Designing a minibinder against a PH domain-containing protein

The target is a PH domain-containing protein from the nematode group Tylenchina, and the sequence used may be just one domain of it. Its site combines a largely hydrophobic strand, the neighboring loops and a helix near the N-terminus.

Target sequence: MLANAQSLVSLINDKSYDKTIAGKLYVLQDDRWKETYAVLKANLLFFFESESQLNVPIFLLIIEDCTIELSDDNETGKQFSFLIRFKTTKRIFQIAAENFESMGNWISYLTVCSIDYMSATKQMLQDEIKRDLTVTET

Starting binder, 79 residues: DKRTIEIELSKVSITITVDKETKTVTIRVTRFEDGKETTETYRFEDLNFDEITEFLKKMGNISKTVIKIVLALVKLLMQ

A model of the two together, with the target as the first chain:
């Protein structure tokens, strides 16, 4: 259900659908802090240019096999900063929240979904396998 | 007018660039295995979702769900 462009946009914008967390985050890009609007759905972390532009994300992080770590404010130059580290690719995304409470909420949600990503992925694959057992194509 | 989306996964990074003026889609896949980084880039001048799907399947470590997300994003960027 997530492969359709309209389905993806509808999922992001549907307030009746269970969102995990959404709000303003700053992302360090090209040595500058860029204000974005972030939306976490399951283990999909979408970043949008602004809250008024929720139709096309500027980038997407699939939260799996990664760690969520506090950042050193002296190193990043911004308060309430944390990072997402992808273990295999070694990519690091420096992020900052608006305040301490927001940072805590984001870290909590991201840490939980990074632990649960295998369960969610496994369930989607099991659903597809059940369908494929009734159709044998090679 | 070029639009770019980067998708980061556990073992793969996917970059989608759409040039609406030329109607060209460029997909760059960077794979990280055993400390080695390899990059494959494909330029689609005539939009063909089956070609994009087959390219992504060949890269490995990209689930059917992620492929569907990539196709959806290409459609969104082409709008």
């Amino acid at each position: 259900m997530l492969a359709n462009a309209q389905s993806l946009v509808s999922l992001i914008n549907d307030k009746s659908y269970d969102k995990t967390i959404a709000g303003k985050l700053y992302v360090l890009q090209d040595d500058r802090w860029k204000e974005t609007y972030a939306v976490l759905k399951a283990n999909l972390l979408f970043f949008f240019e602004s809250e008024s532009q929720l139709n096309v994300p500027i980038f997407l992080l699939i939260i799996e096999d990664c760690t969520i770590e506090l950042s050193d404010d002296n190193e990043t130059g911004k308060q309430f900063s944390f990072l997402i580290r992808f273990k295999t690719t070694k990519r690091i995304f420096q992020i900052a929240a608006e305040n301490f409470e927001s940072m805590g909420n984001w870290i909590s949600y991201l840490t939980v979904c990074s632990i649960d990503y295998m369960s969610a992925t496994k369930q989607m694959l099991q659903d597809e396998i059940k369908r494929d057992l009734t159709v044998t194509e090679t | 007018d070029k639009r770019t989306i980067e998708i980061e996964l556990s073992k793969v990074s996917i970059t989608i660039t759409v040039d609406k003026e030329t109607k060209t889609v460029t997909i760059r896949v960077t794979r990280f295995e055993d400390g080695k980084e390899t990059t494959e880039t494909y330029r689609f001048e005539d939009l063909n979702f089956d070609e994009i799907t087959e390219f992504l399947k060949k890269m490995g470590n990209i689930s059917k769900t992620v492929i569907k997300i990539v196709l959806a994003l290409v459609k969104l960027l082409m709008q």

The binder's first strand pairs with the target's strand through backbone hydrogen bonds to target Leu60 and Ile62, while its second helix lies against target Ala5, Leu8 and Val9. All structures and outcomes here are computed, so experiments might tell a different story. Each round makes substitutions in the incumbent, the best binder so far.

Q: Round 1 tries Thr4Ile + Ser10His. Thr4, in the binder's first strand, grazes target Ile58, and Ser10, in the following loop, rests on target Glu64 and Asp65. Is the pair likely to harm binding?

A: Yes, it is predicted to be harmful. The variant cannot be placed reliably on the target, so there are no contacts to explain the loss.

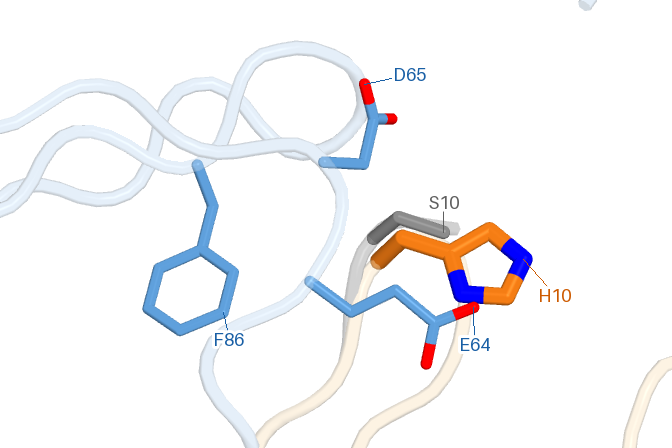
Ser10His near target Glu64, Asp65 and Phe86, with the old side chain gray, the new one orange and target residues blue. Only one of the repeated predictions is pictured each time, with dashes for its possible hydrogen bonds; the description keeps to bonds found in a majority of the models.

Q: Round 2 tries Arg3Glu + Glu8Ser + Leu76Ile. In the first strand, Arg3 brushes target Val56, while Glu8 forms a salt bridge with target Arg91 and lies against Leu61, Phe86 and Phe93. Leu76, in the second helix, meets target Val9. Does this compromise recognition?

A: Yes, predicted recognition is compromised. Ser8 keeps the backbone hydrogen bonds and target Phe93 but loses the salt bridge and other packing. Glu3 has no lasting contact, and Ile76 shifts to target Ala5 and Leu8. Shortening residue 8 is a plausible cause, though not tested alone.

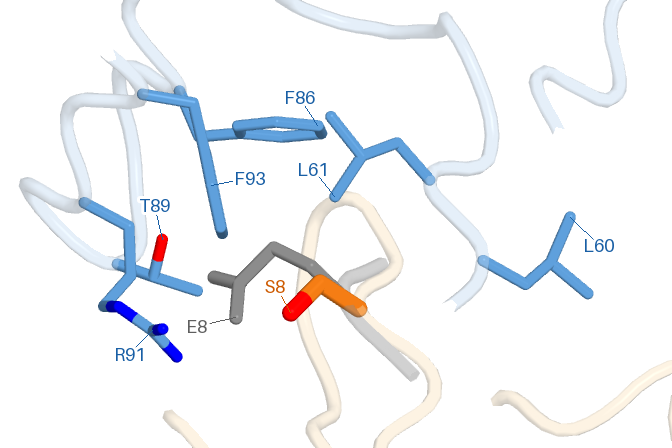
Glu8Ser with target Leu61, Phe86, Arg91 and Phe93.

Q: Suppose round 3 swaps in Leu9Lys + Leu71Tyr. Loop residue Leu9 leans on target Ile62, whereas Leu71, in the second helix, has no stable partner. Would that be an upgrade for binding?

A: No, it is a large predicted downgrade, with no dependable bound structure. A charge beside hydrophobic target Ile62 may be costly, but the tyrosine could also contribute.

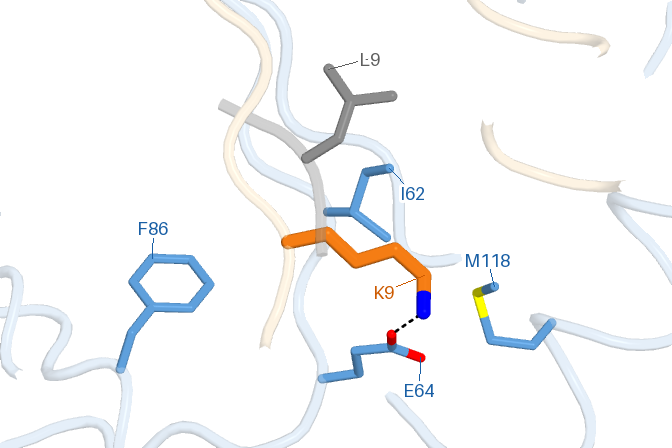
Leu9Lys with target Ile62, Glu64, Phe86 and Met118.

Q: Round 4 tries Ser10Ala + Leu77Met. Ser10 sits against target Glu64 and Asp65, and Leu77, in the second helix, just reaches target Val56. Does the variant gain or lose affinity?

A: It gains predicted affinity and becomes the incumbent. Ala10 touches its surroundings only lightly, while Met77 and binder Arg3 both settle against target Val56. Better coverage of that valine may explain the gain, although neither substitution is tested alone.

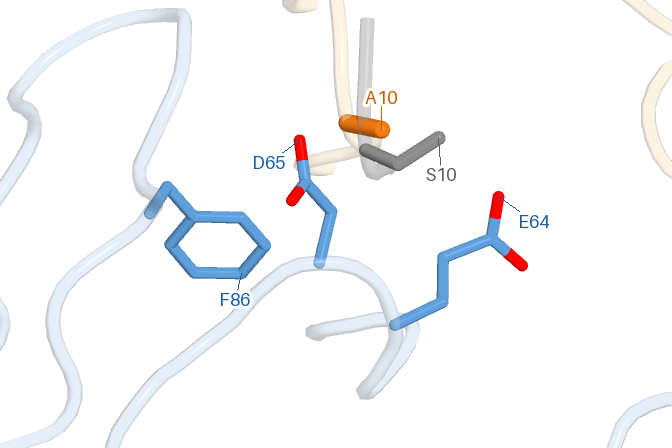
Ser10Ala with target Glu64, Asp65 and Phe86.

Q: Round 5 tries Thr30Val + Leu73Asp. Thr30, in the third strand, makes no lasting target contact, while Leu73, in the second helix, lies against target Leu8 and Pro57. Which way does affinity shift?

A: Sharply downward, by prediction. Val30 stays uninvolved, Asp73 scarcely reaches the leucine's partners, and contacts rearrange elsewhere, with binder Ile7 losing target Ile62. The likeliest problem is a carboxylate facing a nonpolar patch.

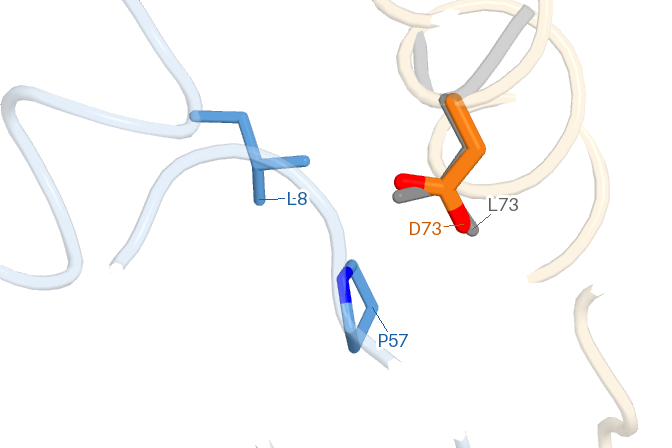
Leu73Asp with target Leu8 and Pro57.

Q: Round 6 tries Ile7Leu. This first-strand isoleucine contacts target Leu60 and Ile62. Is the substitution likely to harm binding?

A: Yes, it is predicted to be very harmful. Leu7 keeps target Leu60 but loses Ile62. The side chains are equal in size, so shape probably matters: isoleucine branches next to the backbone, which suits a strand and may position it to reach both partners.

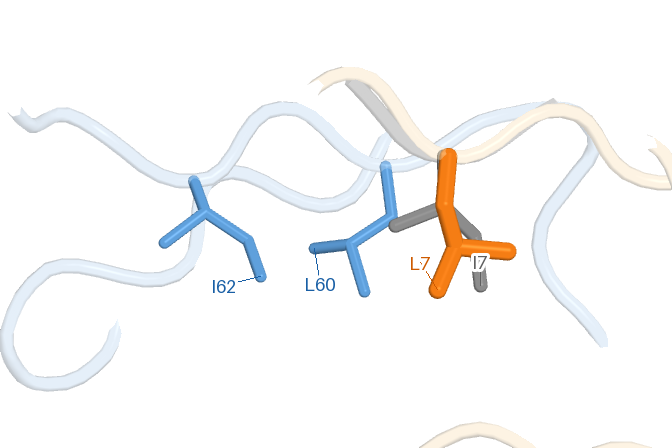
Ile7Leu with target Leu60 and Ile62.

Q: Round 7 tries Ile7Lys, at the same position against target Leu60 and Ile62. Does it compromise recognition?

A: Yes, modelled recognition is severely compromised, and no reliable placement emerges. Lysine lacks isoleucine's branching and brings a charge to a hydrophobic surface, both probably unfavorable.

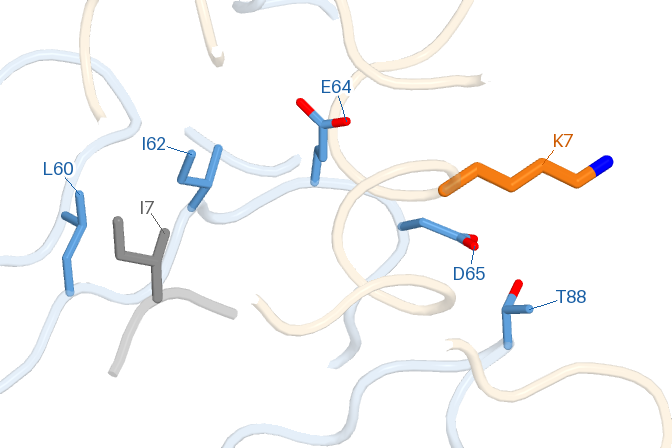
Ile7Lys, superimposed on the earlier design's pose, with target Leu60 and Ile62.

Q: Suppose round 8 swaps in Arg3Met + Ala72Ser. Arg3 rests on target Val56, and Ala72, in the second helix, nestles against target Asn4 and Leu8. Would that be an upgrade?

A: No, it is a predicted downgrade. Met3 retains target Val56, but Ser72 keeps only Leu8, and binder Lys75 loses target Ala5. A hydroxyl may fit poorly between the helices, though removing the arginine could matter too.

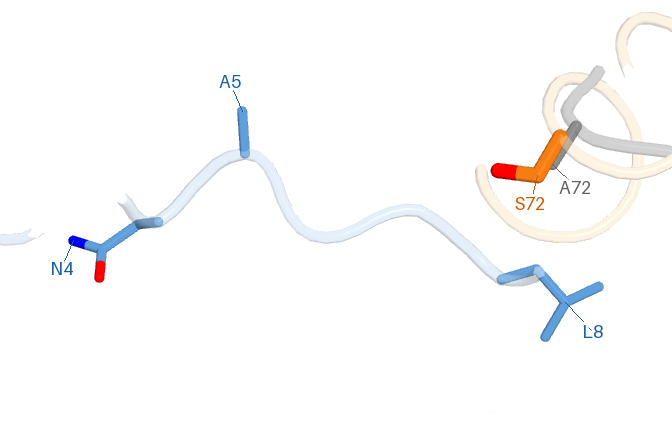
Ala72Ser with target Asn4, Ala5 and Leu8.

Q: Round 9 tries Ile69Asp + Lys75His in the second helix, where Ile69 contacts target Leu44 and Lys75 contacts target Ala5. Is affinity gained or lost?

A: Much predicted affinity is lost, and the bound arrangement is uncertain. Aspartate beside a target leucine is a reasonable suspect, but its effect cannot be separated from the histidine's.

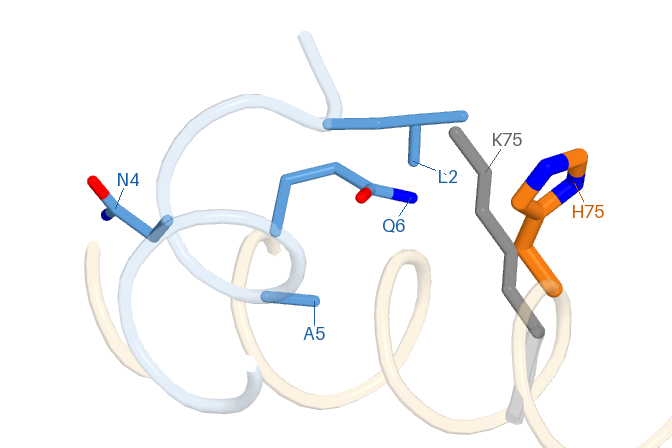
Lys75His with target Leu2, Asn4, Ala5 and Gln6.

Q: Round 10 tries Glu8Met + Glu37Asp. Glu8 pairs its charge with target Arg91 and touches Leu61, Phe86 and Phe93, while Glu37, in the fourth strand, has no stable target partner. In which direction does affinity move?

A: Downward; predicted affinity drops. Met8 keeps the backbone bonds and meets target Phe59, Leu61 and Phe93, and Asp37 remains uninvolved. As in round 2, the salt bridge is gone, suggesting that hydrophobic packing does not replace it.

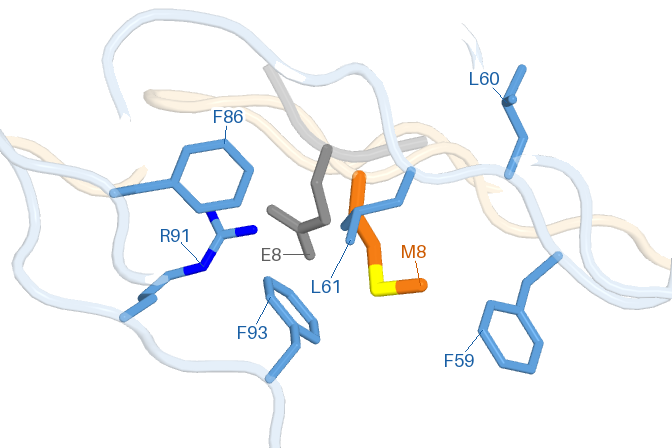
Glu8Met with target Phe59, Leu61, Arg91 and Phe93.

Q: Round 11 tries Val66Ala + Leu76Val in the second helix. Val66 grazes target Ile62, and Leu76 covers target Ala5 and Val9. Is this likely to harm binding?

A: Yes, harm is expected. Ala66 still grazes target Ile62, while Val76 keeps target Ala5 but trades Val9 for Val56. Ile76 also lost target Val9, so leucine's reach may matter, though neither replacement was made alone.

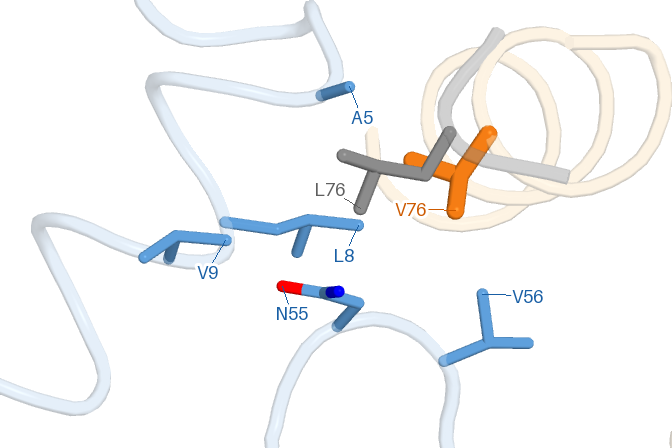
Leu76Val with target Ala5, Val9 and Val56.

Q: Round 12 tries Lys75Gln, where the helical lysine lies against target Ala5. Does it compromise recognition?

A: No, predicted recognition improves, and this variant becomes the incumbent. Gln75 preserves the packing and adds a hydrogen bond to the backbone of target Ala5. Its neutral amide probably suits the start of the target helix, where backbone groups often lack partners.

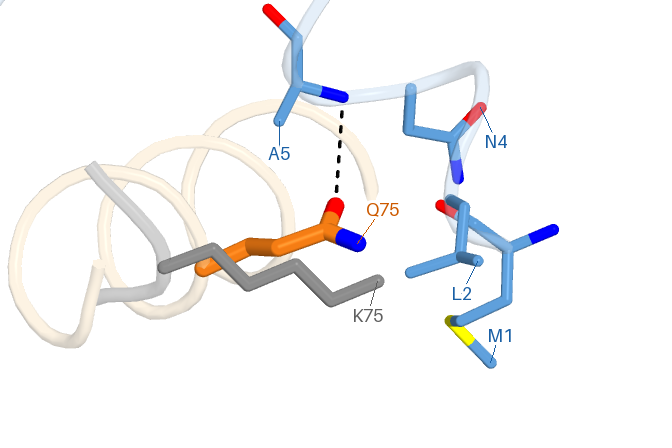
Lys75Gln with target Met1, Leu2, Asn4 and Ala5.

Q: Suppose round 13 swaps in Ala72Val, replacing the methyl group that meets target Asn4 and Leu8. Would that be an upgrade?

A: No, it is computed to be a downgrade. Val72 touches target Ala3, Ala5 and Leu8 but loses Asn4. Valine's bulk and weaker preference for helices may outweigh its new contacts.

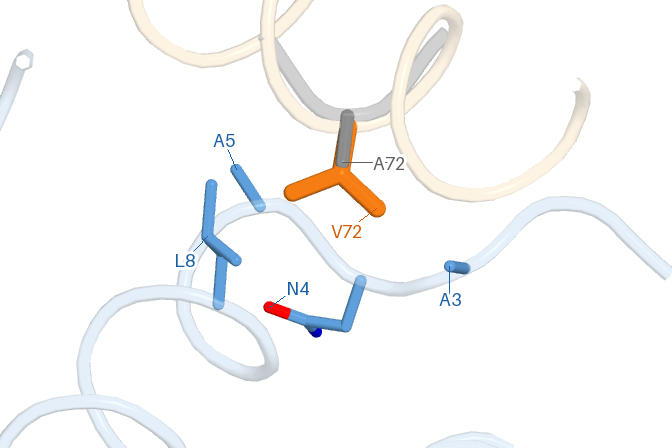
Ala72Val with target Ala3, Asn4, Ala5 and Leu8.

Q: Round 14 tries Ile7Leu + Phe32Ile + Phe49Ile. Ile7 contacts target Leu60 and Ile62, Phe32 in the third strand meets target Thr89, and Phe49 in the first helix brushes target Met1. Does the variant gain or lose affinity?

A: It loses predicted affinity. Ile32 retains target Thr89, Ile49 has no lasting contact, and Leu7 again misses target Ile62, the probable weakness. The contacts do not explain why the loss is milder than with Ile7Leu alone.

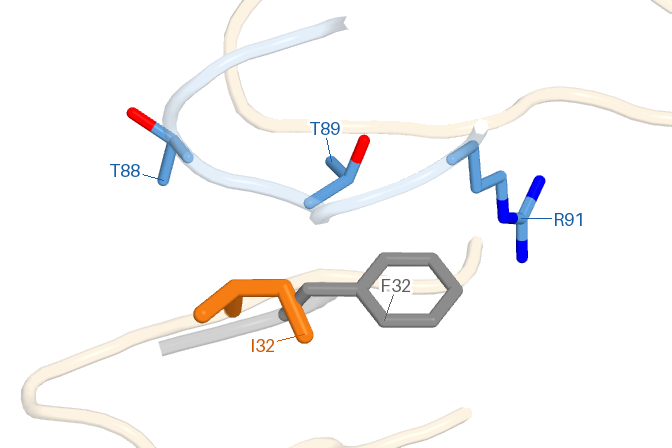
Phe32Ile with target Thr88, Thr89 and Arg91.

Q: Round 15 tries Ala72Ile, at the helical position facing target Asn4 and Leu8. Which way does affinity shift?

A: Downward; predicted affinity falls steeply. Ile72 retains only target Leu8, and binder Gln75 gains target Met1 but loses its hydrogen bond to Ala5. The larger side chain probably disturbs the close fit between the helices.

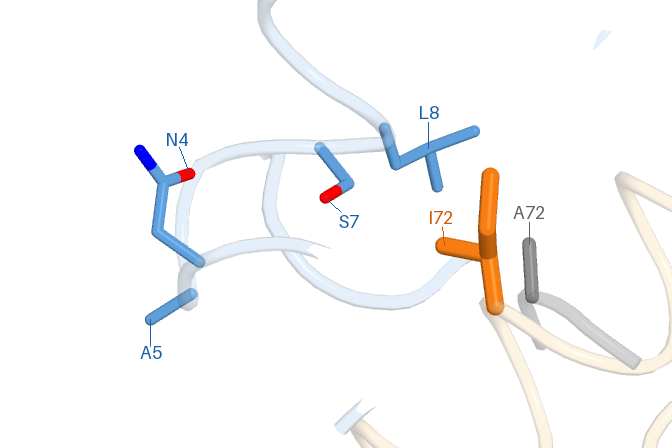
Ala72Ile with target Asn4, Ala5, Ser7 and Leu8.

Q: Round 16 tries Ile5Leu in the first strand, where Ile5 rests on target Val56 and Pro57. Is it likely to harm binding?

A: No, it is predicted to be about neutral, and the incumbent stays. Leu5 keeps target Pro57 and exchanges Val56 for Ile58 and Phe59, while binder Glu6 also reaches target Phe59. One set of hydrophobic contacts seems to compensate for another.

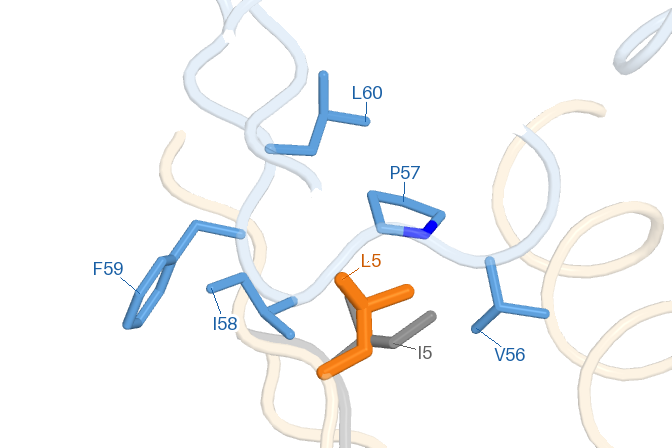
Ile5Leu with target Val56, Pro57, Ile58 and Phe59.

Q: Round 17 tries Ala72Ile + Leu76Ala. Ala72 meets target Asn4 and Leu8, and Leu76, a helical turn away, meets target Ala5 and Val9. Does the pair compromise recognition?

A: Yes, modelled recognition suffers. Both new side chains make only glancing contacts, and binder Gln75 loses target Ala5 altogether. The penalty is smaller than for Ala72Ile alone, perhaps because shrinking residue 76 relieves some crowding.

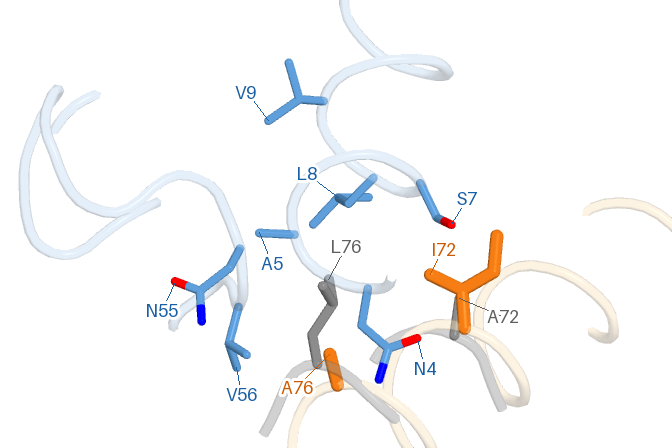
Ala72Ile + Leu76Ala with target Asn4, Ala5, Leu8, Val9 and Val56.

Q: Suppose round 18 swaps in Ile5Met + Ala10Tyr + Lys11Ser. Ile5 contacts target Val56 and Pro57, while loop residues Ala10 and Lys11 touch target Glu64 and Thr88, respectively. Would that be an upgrade?

A: No, it is a large predicted downgrade. Met5 meets target Pro57, Phe59 and Leu60, Tyr10 meets target Glu64 and Asp65, and Ser11 keeps target Thr88. These contacts leave the loss unexplained, although round 1 also put a ring at position 10 and fared worse.

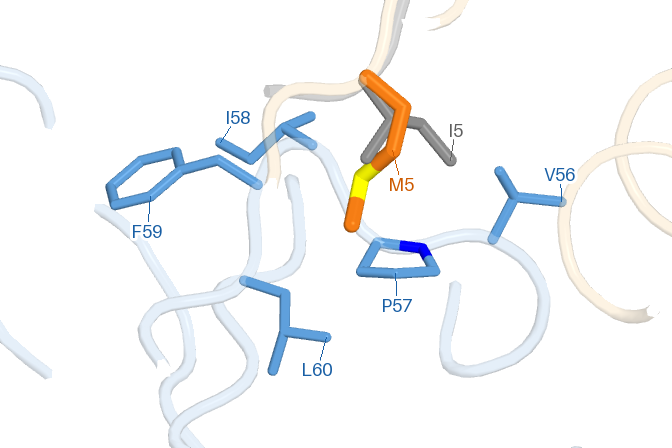
Ile5Met with target Val56, Pro57, Phe59 and Leu60.

Q: Round 19 tries Glu6Tyr + Leu9Met + Phe32His. In the first strand, Glu6 bonds backbone to backbone with target Leu60, while Leu9 contacts target Ile62 and Phe32 contacts target Thr89. Is affinity gained or lost?

A: Predicted affinity is gained, making this the incumbent. Tyr6 keeps the bond to target Leu60, adds a backbone bond to Ile58 and lies against Phe59. Met9 and His32 retain their predecessors' partners. Aromatic packing and longer strand pairing could explain the gain, but no substitution is isolated.

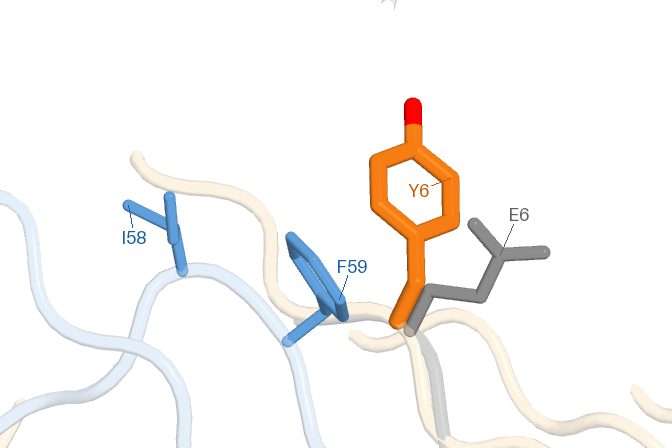
Glu6Tyr with target Ile58 and Phe59.

The best design is that of round 19, carrying Glu6Tyr + Leu9Met + Ser10Ala + Phe32His + Lys75Gln + Leu77Met. It is predicted to bind far better than the starting design, with a confidently modelled interface.

Final sequence: DKRTIYIEMAKVSITITVDKETKTVTIRVTRHEDGKETTETYRFEDLNFDEITEFLKKMGNISKTVIKIVLALVQLMMQ

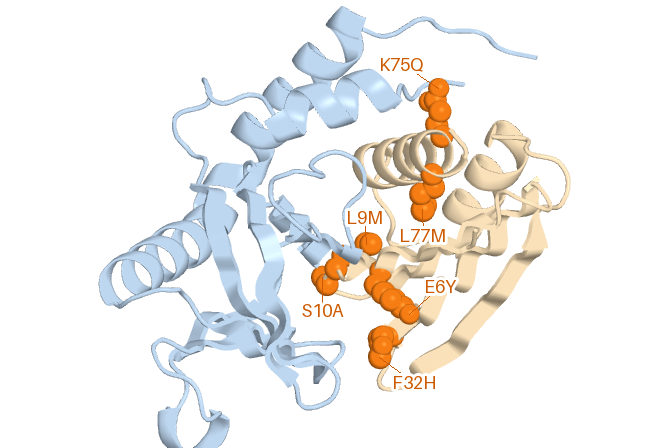
The final complex, with the target pale blue, the binder pale orange and side chains that differ from the start as orange spheres.

The predictions favor a binder strand paired with target Ile58, Leu60 and Ile62. Along it, they prefer isoleucine at position 7 against the hydrophobic surface, and apparently glutamate at 8 opposite target Arg91. Position 5 accepts isoleucine or leucine. Tyrosine at 6, a nonpolar residue at 9 and alanine at 10 look suitable, on evidence from combined substitutions.

On the binder's second helix, the predictions favor a small alanine at 72 and a glutamine at 75 that bonds to the backbone of target Ala5. Combined substitutions also support hydrophobic Ile69, Leu73, Leu76 and Met77, facing target Leu44, Leu8, Val9 and Val56, respectively. The changes to avoid are added bulk at 72 and possibly 10, altered branching at 7, loss of the salt bridge at 8, and charges at the hydrophobic positions 7, 9, 69 and 73.